Side-chain substitutions in a minibinder for a release factor methyltransferase

Peptide chain release factor N(5)-glutamine methyltransferase was the target of a 77-residue minibinder. The target sequence used may represent only one domain of the protein.

Target sequence: MTPNQQAFLDQYLAQFSEAERNDIPQFLAEYFCADEYNANECARLIGLGIKTASCSLKAGYDIDDEPLPVVGRLTVVLDWNATPICIVKLTSVEICPFNQVTEAFAQSEGEGDGTYAWWRKAHIDFFNQYAQEIGVSFTEESELVLERFEKVYPV

Starting binder: GEKSLEEKIREAFERALPIYREFVEGVEDPSDVVVKVKLYIFKKEDEDGNEVPRFRLYVTFYNKEEPYLQLRVHLYR

A model of the two together, with the target as the first chain:
């Protein structure tokens, strides 16, 4: 974390004892999307409590030999300029084939017009592109990493 | 348009420089800073059906004394 990002996180952590802070498994500062518009829009939706879920292609973790996200992780959500917007706590991580993602989960992502049809089209387009970039195929059976989180700061 | 893949990669790394400078300001010993780079180069088909080189770049900053406290920057091309 940069000093400004650390100061923002410390405002939230001030309510906890040292023992409670030591029980937090991980801290991350990150923006959710790869371009300015989507990074700022995702940060705005998360900050408003509209977006409480996110998903990614599991093959990306496998290729990078990266461990899956850990439940209890705190993430300082950044805008495109790396400015802290809010803090979220990861509450669940689930592996799920794309064609088994529920409408309820899709709605929790808070994107577009809020419909399942919109969510499916947007994610098919995104995952086909991402799969091509990392050298894999995307299909209806492709495994996703489904993340649920709650905004914990500011309240 | 005229930029080579190499030039585009260089420009992407340059976007990380001000972030690195700000990160290092918060670290007692700059030699403890780790910069983890993941660069993937792949081909993508353009609108005319030609395969064009593309890349994906992730940069993660952390203090090796606090590896659980990370900053990650995602870049897509």
């Amino acid at each position: 974390m940069t000093p400004n990002q650390q100061a923002f996180l410390d405002q939230y952590l001030a309510q906890f004892s040292e023992a409670e802070r030591n029980d937090i498994p991980q801290f991350l500062a990150e923006y959710f999307c790869a371009d300015e518009y989507n990074a700022n829009e995702c940060a705005r939706l998360i900050g408003l409590g509209i977006k409480t879920a996110s998903c990614s292609l599991k093959a990306g973790y496998d290729i990078d030999d990266e461990p899956l996200p850990v439940v209890g992780r705190l993430t300082v959500v950044l805008d495109w300029n790396a400015t802290p917007i809010c803090i979220v706590k990861l509450t669940s991580v689930e592996i799920c084939p794309f064609n088994q993602v529920t409408e309820a989960f899709a709605q929790s992502e808070g994107e577009g017009d809020g419909t399942y049809a919109w969510w499916r089209k947007a994610h098919i387009d995104f995952f086909n592109q991402y799969a091509q970039e990392i050298g894999v195929s995307f299909t209806e059976e492709s495994e996703l990493v489904l993340e649920r989180f709650e905004k914990v700061y500011p309240v | 348009g005229e930029k080579s893949l190499e030039e585009k990669i260089r420009e992407a790394f340059e976007r990380a420089l001000p972030i690195y400078r700000e990160f290092v300001e918060g670290v007692e010993d700059p030699s403890d800073v780790v910069v983890k780079v993941k660069l993937y180069i792949f081909k993508k088909e353009d609108e005319d059906g030609n395969e064009v080189p593309r890349f994906r770049l992730y940069v993660t900053f952390y203090n090796k004394e606090e590896p659980y406290l990370q900053l990650r920057v995602h870049l897509y091309r």

The site centred on a target strand running from Q26 to E30, which paired with the binder's third strand. The binder's first helix lay against the target's N-terminus and W80, while its first strand faced target residues D64, E66 and E133. All structures and binding outcomes described here were computed rather than measured. Each step altered the running best, initially the starting binder, and only predicted improvements were carried forward.

The first step was K38→R + K43→T, in the first strand. K38 rested on target D64 and formed a salt bridge with E66, while K43 grazed target Q132. Predicted affinity stayed flat. R38 bridged to both acids and T43 made a backbone hydrogen bond with Q132. Such polar links may only repay the cost of displacing water.

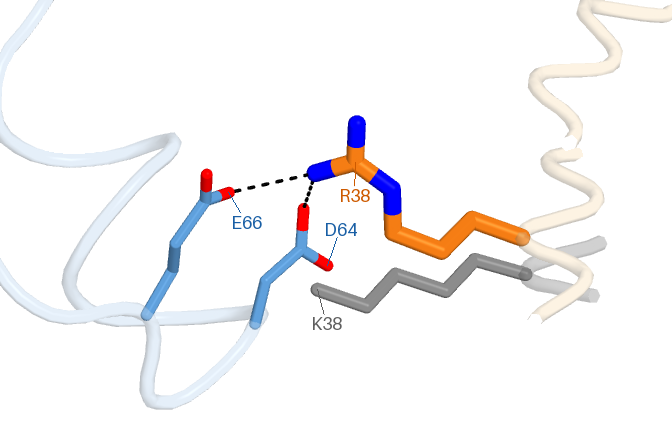
K38→R, with the old side chain in gray, the new in orange, and target D64 and E66 in blue. Dashes in these pictures mark polar contacts in a single prediction; a bond that most other predictions lack is treated as absent in the text.

F23→D changed a helix residue that lay against target M1. The variant's affinity was estimated to be lower than that of the running best. No reliable bound arrangement emerged, but a carboxylate would probably be a poor substitute for an aromatic ring beside nonpolar methionine.

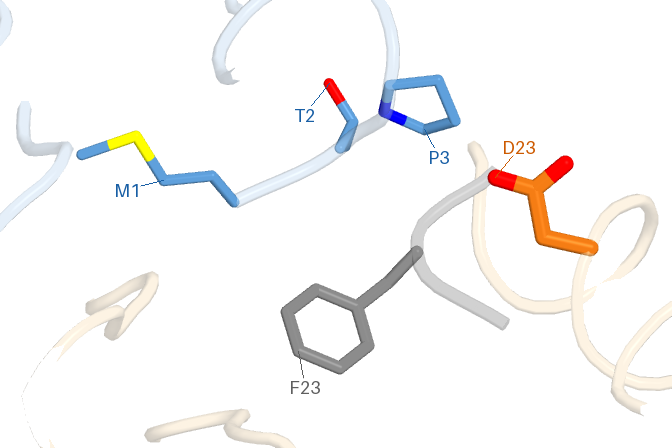
F23→D, superimposed on the earlier design's pose, with target M1, T2 and P3.

Y68→V altered the loop before the third strand, where tyrosine touched target F27 and shared a backbone hydrogen bond with it. With this substitution, the binder was expected to bind worse. Its placement became uncertain. Valine branches close to the backbone and may have suited the loop's shape poorly.

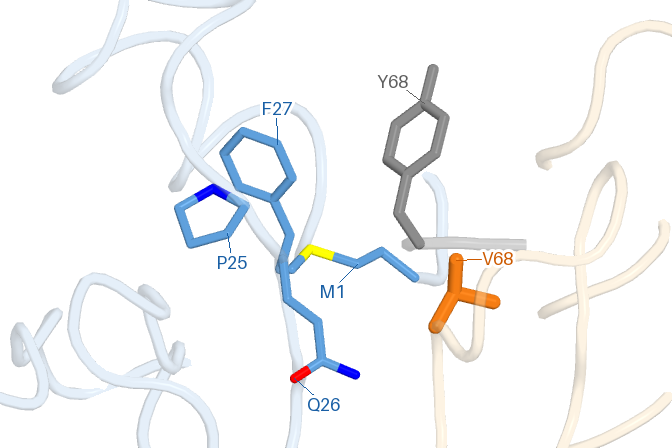
Y68→V, overlaid on the earlier design's pose, with target M1, P25, Q26 and F27.

R15→V replaced a helix arginine that leaned on target W80. Set against the running best, the variant was a weaker binder in the prediction. The complex could not be modelled with confidence, although valine was plausibly too short to cover the indole ring.

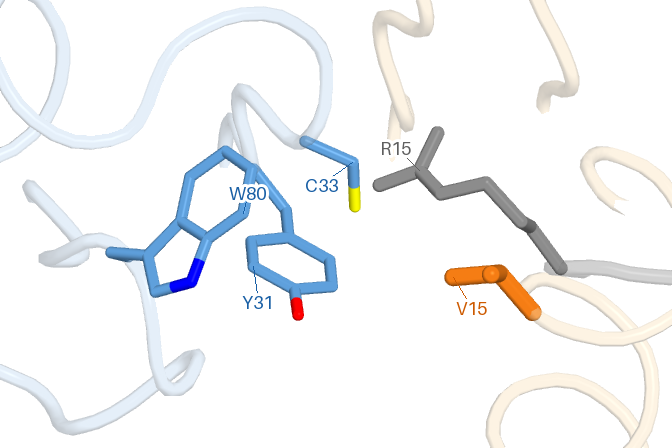
R15→V beside target Y31, C33 and W80.

Next came E25→D + R77→V. E25 in the helix only brushed target P3, and the binder's terminal R77 had no consistent partner. Computed affinity remained level. Neither new residue held a contact with the target, suggesting that both positions were peripheral.

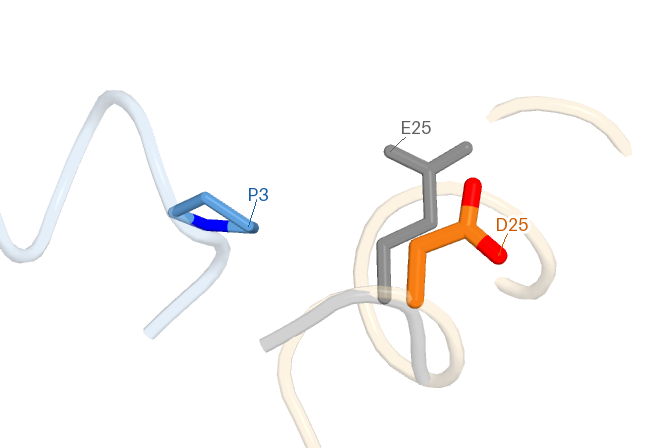
E25→D near target P3.

Q70→S shortened a third-strand residue whose backbone was hydrogen-bonded to those of target F27 and A29. The variant's affinity was estimated to be close to that of the running best. Serine preserved the pairing, and binder H74 gained contact with target A34. The backbone at position 70 apparently mattered more than the glutamine side chain.

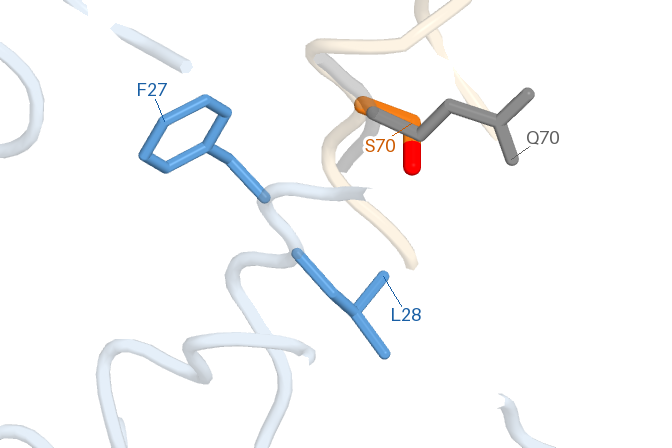
Q70→S alongside target F27 and L28.

L69→V changed the adjacent strand residue, which nestled against target M1 and F27. Given this change, the binder was predicted to bind better, and the variant became the running best. V69 kept the F27 contact but lost M1 in this model, so the contacts did not explain the gain. Valine's preference for extended backbones may have steadied the paired strand.

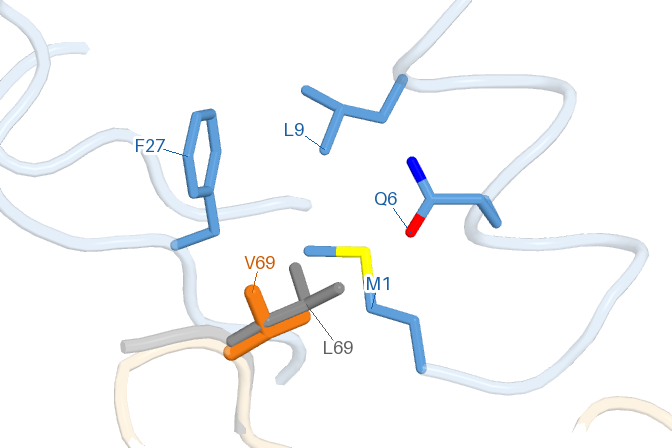
L69→V among target M1, Q6, L9 and F27.

Y40→R replaced a first-strand tyrosine that was hydrogen-bonded to target D64. Compared with the running best, the variant was modelled as a stronger binder, and R40 was carried forward with V69. Arginine formed a salt bridge with D64 and lay against target I134. It probably suited this spot by offering both a positive tip for the acid and a long stem for nonpolar contact.

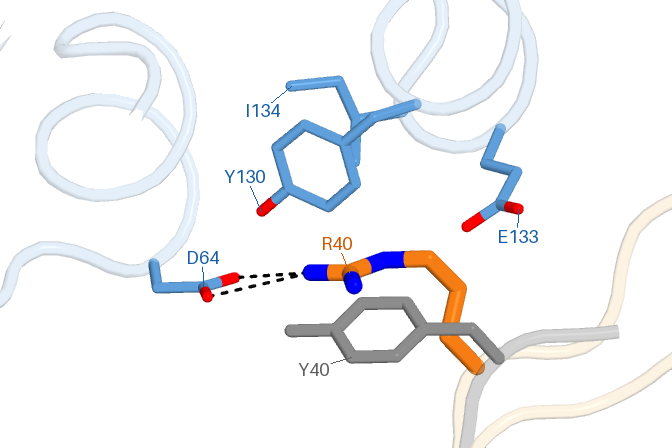
Y40→R with target D64, Y130, E133 and I134.

E22→Q removed the charge from a helix residue touching target T2. Predicted affinity was essentially unchanged. Glutamine made the same contact, which evidently depended little on charge.

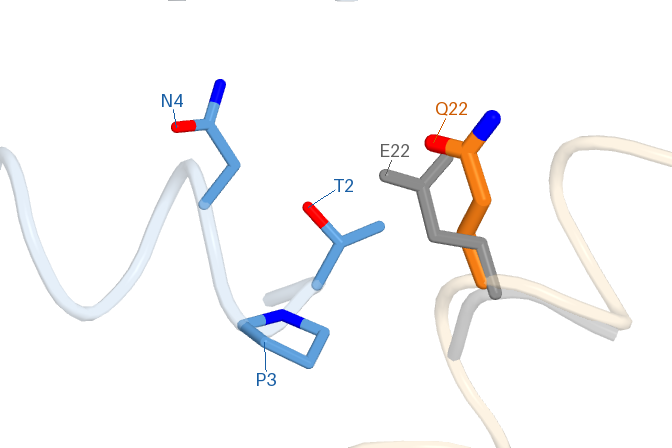
E22→Q beside target T2, P3 and N4.

Q70→P + H74→R changed two third-strand positions. Q70 paired with the backbone of target F27 and A29, and H74 rested on target A34. Affinity was estimated to be far lower than that of the running best, and no dependable binding mode was found. Proline lacks an amide hydrogen and restricts the backbone, making disrupted pairing a likely cause, though this step alone could not separate the substitutions.

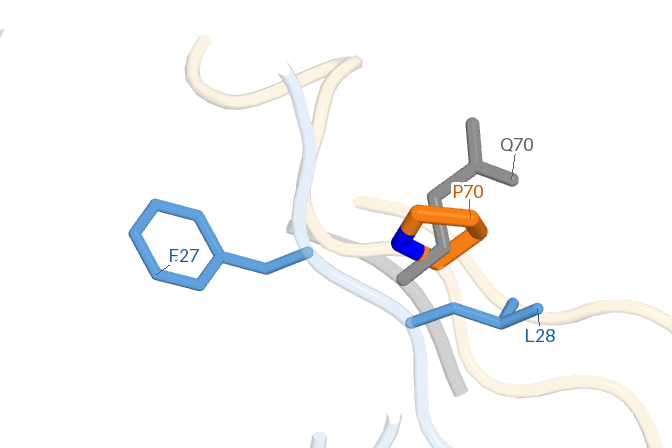
Q70→P alongside target F27 and L28.

G26→F added a ring in the helix, where glycine scarcely reached target P3. With it, the binder was expected to bind worse. F26 settled against P3, and binder R72 gained a salt bridge with target E66. These added contacts left the loss unexplained, though the binder's own fold may have favored glycine here.

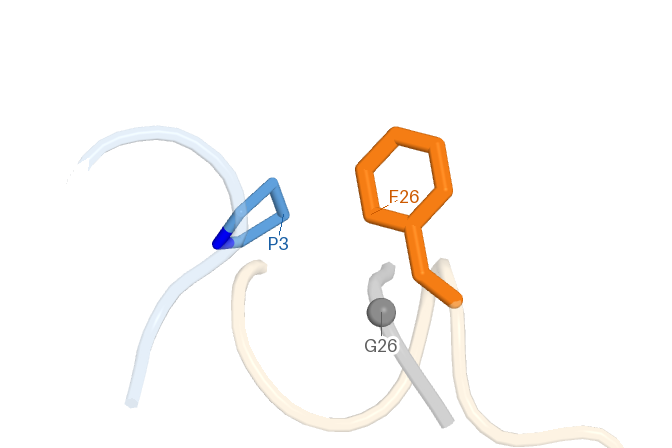
G26→F near target P3.

Y68→F removed the hydroxyl from the loop residue paired with the backbone of target F27. Set against the running best, the variant was an equivalent binder by computation. The backbone hydrogen bond persisted, and the hydroxyl appeared dispensable.

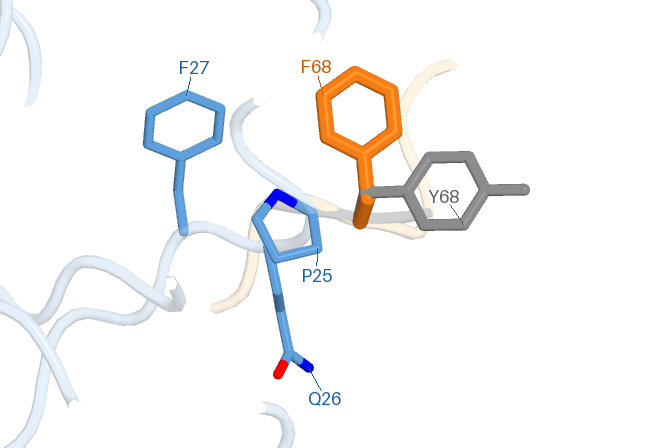
Y68→F with target P25, Q26 and F27.

F42→K exchanged a first-strand ring lying on target E133 for a positive side chain. Predicted affinity went down. Lysine still touched E133 but formed no salt bridge. Elsewhere, binder R56 gained contact with target Y130, and binder K44 lost contact with target Q129. The broad ring probably fitted this surface better than a flexible chain, despite the nearby opposite charge.

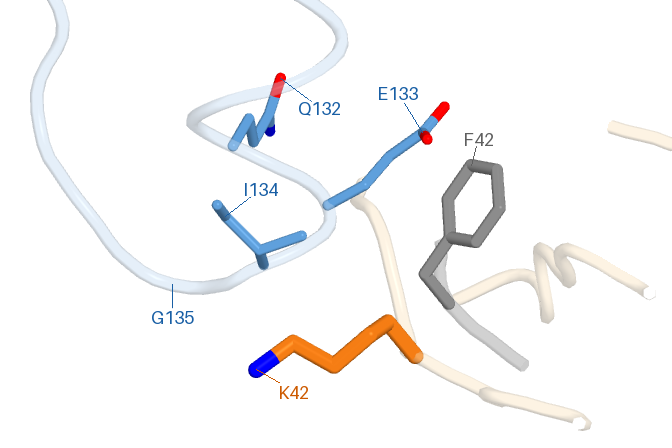
F42→K beside target Q132, E133, I134 and G135.

Y68→V + V69→Y swapped two neighbours, the first hydrogen-bonded to the backbone of target F27 and the second pressed against that residue. The variant's estimated affinity was far below that of the running best, and its position on the target was unresolved. V68 had already been unfavorable alone, and a bulky Y69 may have added crowding, but their shares were not established.

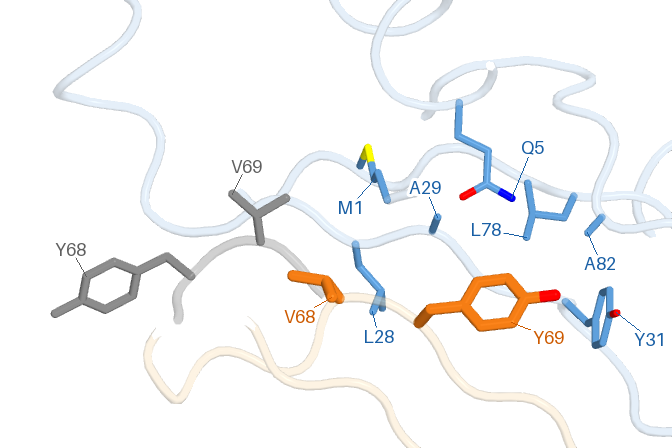
Y68→V + V69→Y, placed on the earlier design's pose, with target M1, Q5, L28, A29, Y31, L78 and A82.

H74→R was then made alone, replacing the histidine against target A34. So altered, the binder was predicted to bind about equally well. R74 made a backbone hydrogen bond with target Y31 in place of the A34 contact. This tolerance pointed to proline as the main liability in Q70→P + H74→R.

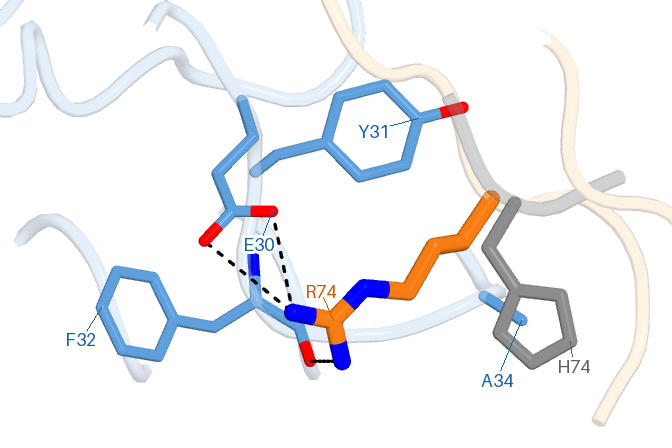
H74→R with target E30, Y31, F32 and A34.

V73→L lengthened a third-strand side chain that sat against target Y31. Relative to the running best, the variant was modelled as a much stronger binder, and L73 joined R40 and V69. Leucine only skimmed Y31, while binder I19 came into contact with target A82. The local contacts did not account for so large a gain, but leucine may have adjusted how the binder's helix and sheet met the target.

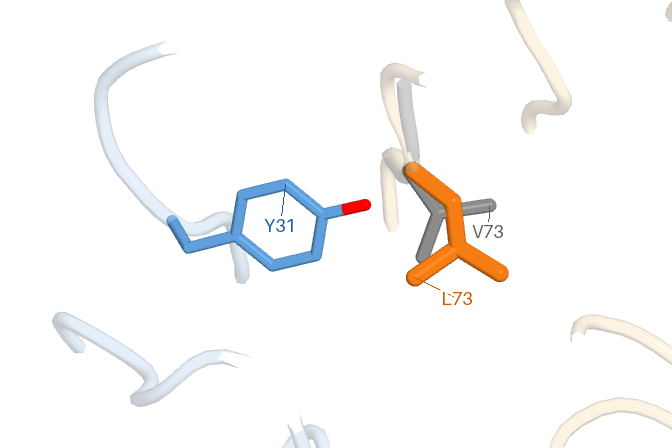
V73→L next to target Y31.

R15→F + Y68→N changed the helix and loop together. R15 lay on target W80 and was hydrogen-bonded to its backbone and to target Y31, while Y68 touched target F27 and paired with its backbone. Predicted affinity went up, and both substitutions were kept. F15 rested on W80 without the hydrogen bonds, and N68 retained only the backbone pairing. Aromatic contact with tryptophan may have helped, as may asparagine's ease in turns, but neither substitution could be credited separately.

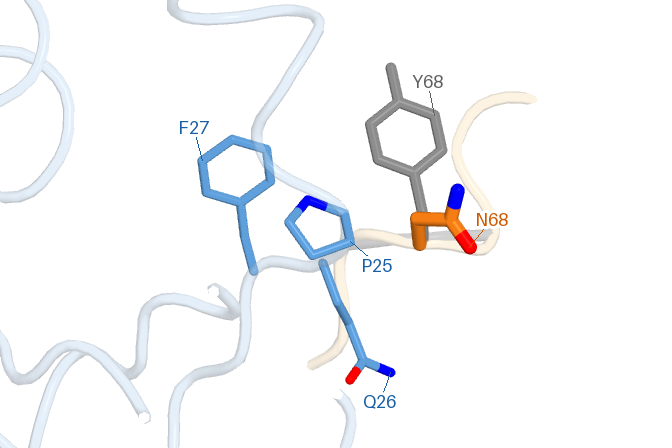
Y68→N beside target P25, Q26 and F27.

E22→H placed an imidazole at the helix position touching target T2. Affinity was estimated to be near that of the running best. Histidine maintained the contact, while binder K36 lost a salt bridge with target E66. As with glutamine, position 22 seemed tolerant of a different polar side chain.

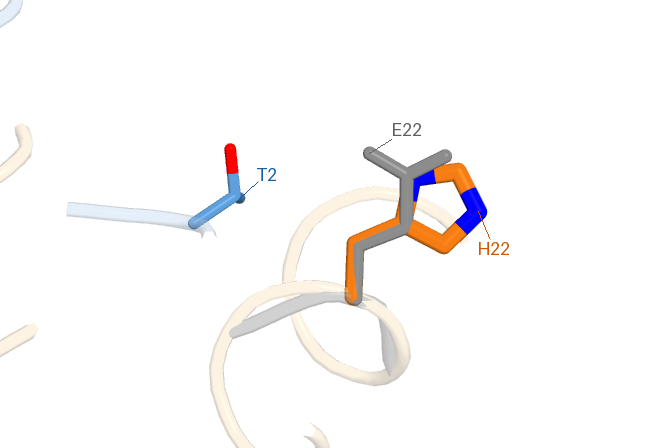
E22→H near target T2.

The best design overall carried R15→F + Y40→R + Y68→N + L69→V + V73→L. It was predicted to bind far better than the starting binder, with a confidently modelled interface.

Final binder: GEKSLEEKIREAFEFALPIYREFVEGVEDPSDVVVKVKLRIFKKEDEDGNEVPRFRLYVTFYNKEEPNVQLRLHLYR

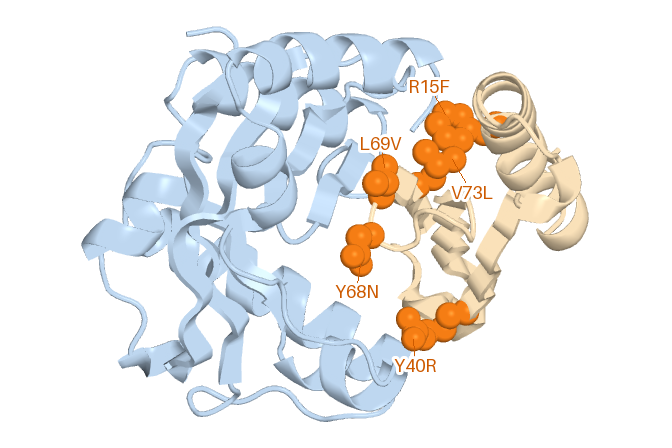
The whole final complex, with the target in pale blue, the binder in pale orange, and side chains that differ from the start as orange spheres.

The predictions favored a binder whose backbone at positions 68, 70 and 72 paired with target F27 and A29. Along that strand, they preferred valine at 69, against target M1 and F27, and especially leucine at 73, whose effect seemed indirect. Binder position 68 accepted an aromatic residue, or asparagine when accompanied by F15. Around the strand, they favored a large side chain at 15 over target W80, phenylalanine at 23 against target M1, phenylalanine at 42 against target E133, and arginine at 40 reaching target D64 and I134. Binder positions 22, 38 and 74 tolerated the polar alternatives tried.

The predictions disfavored proline within the paired strand, valine at binder position 15 or 68 (particularly V68 with Y69), phenylalanine at 26, and the charged replacements tried for F23 and F42. Extra contacts alone were no assurance of higher predicted affinity.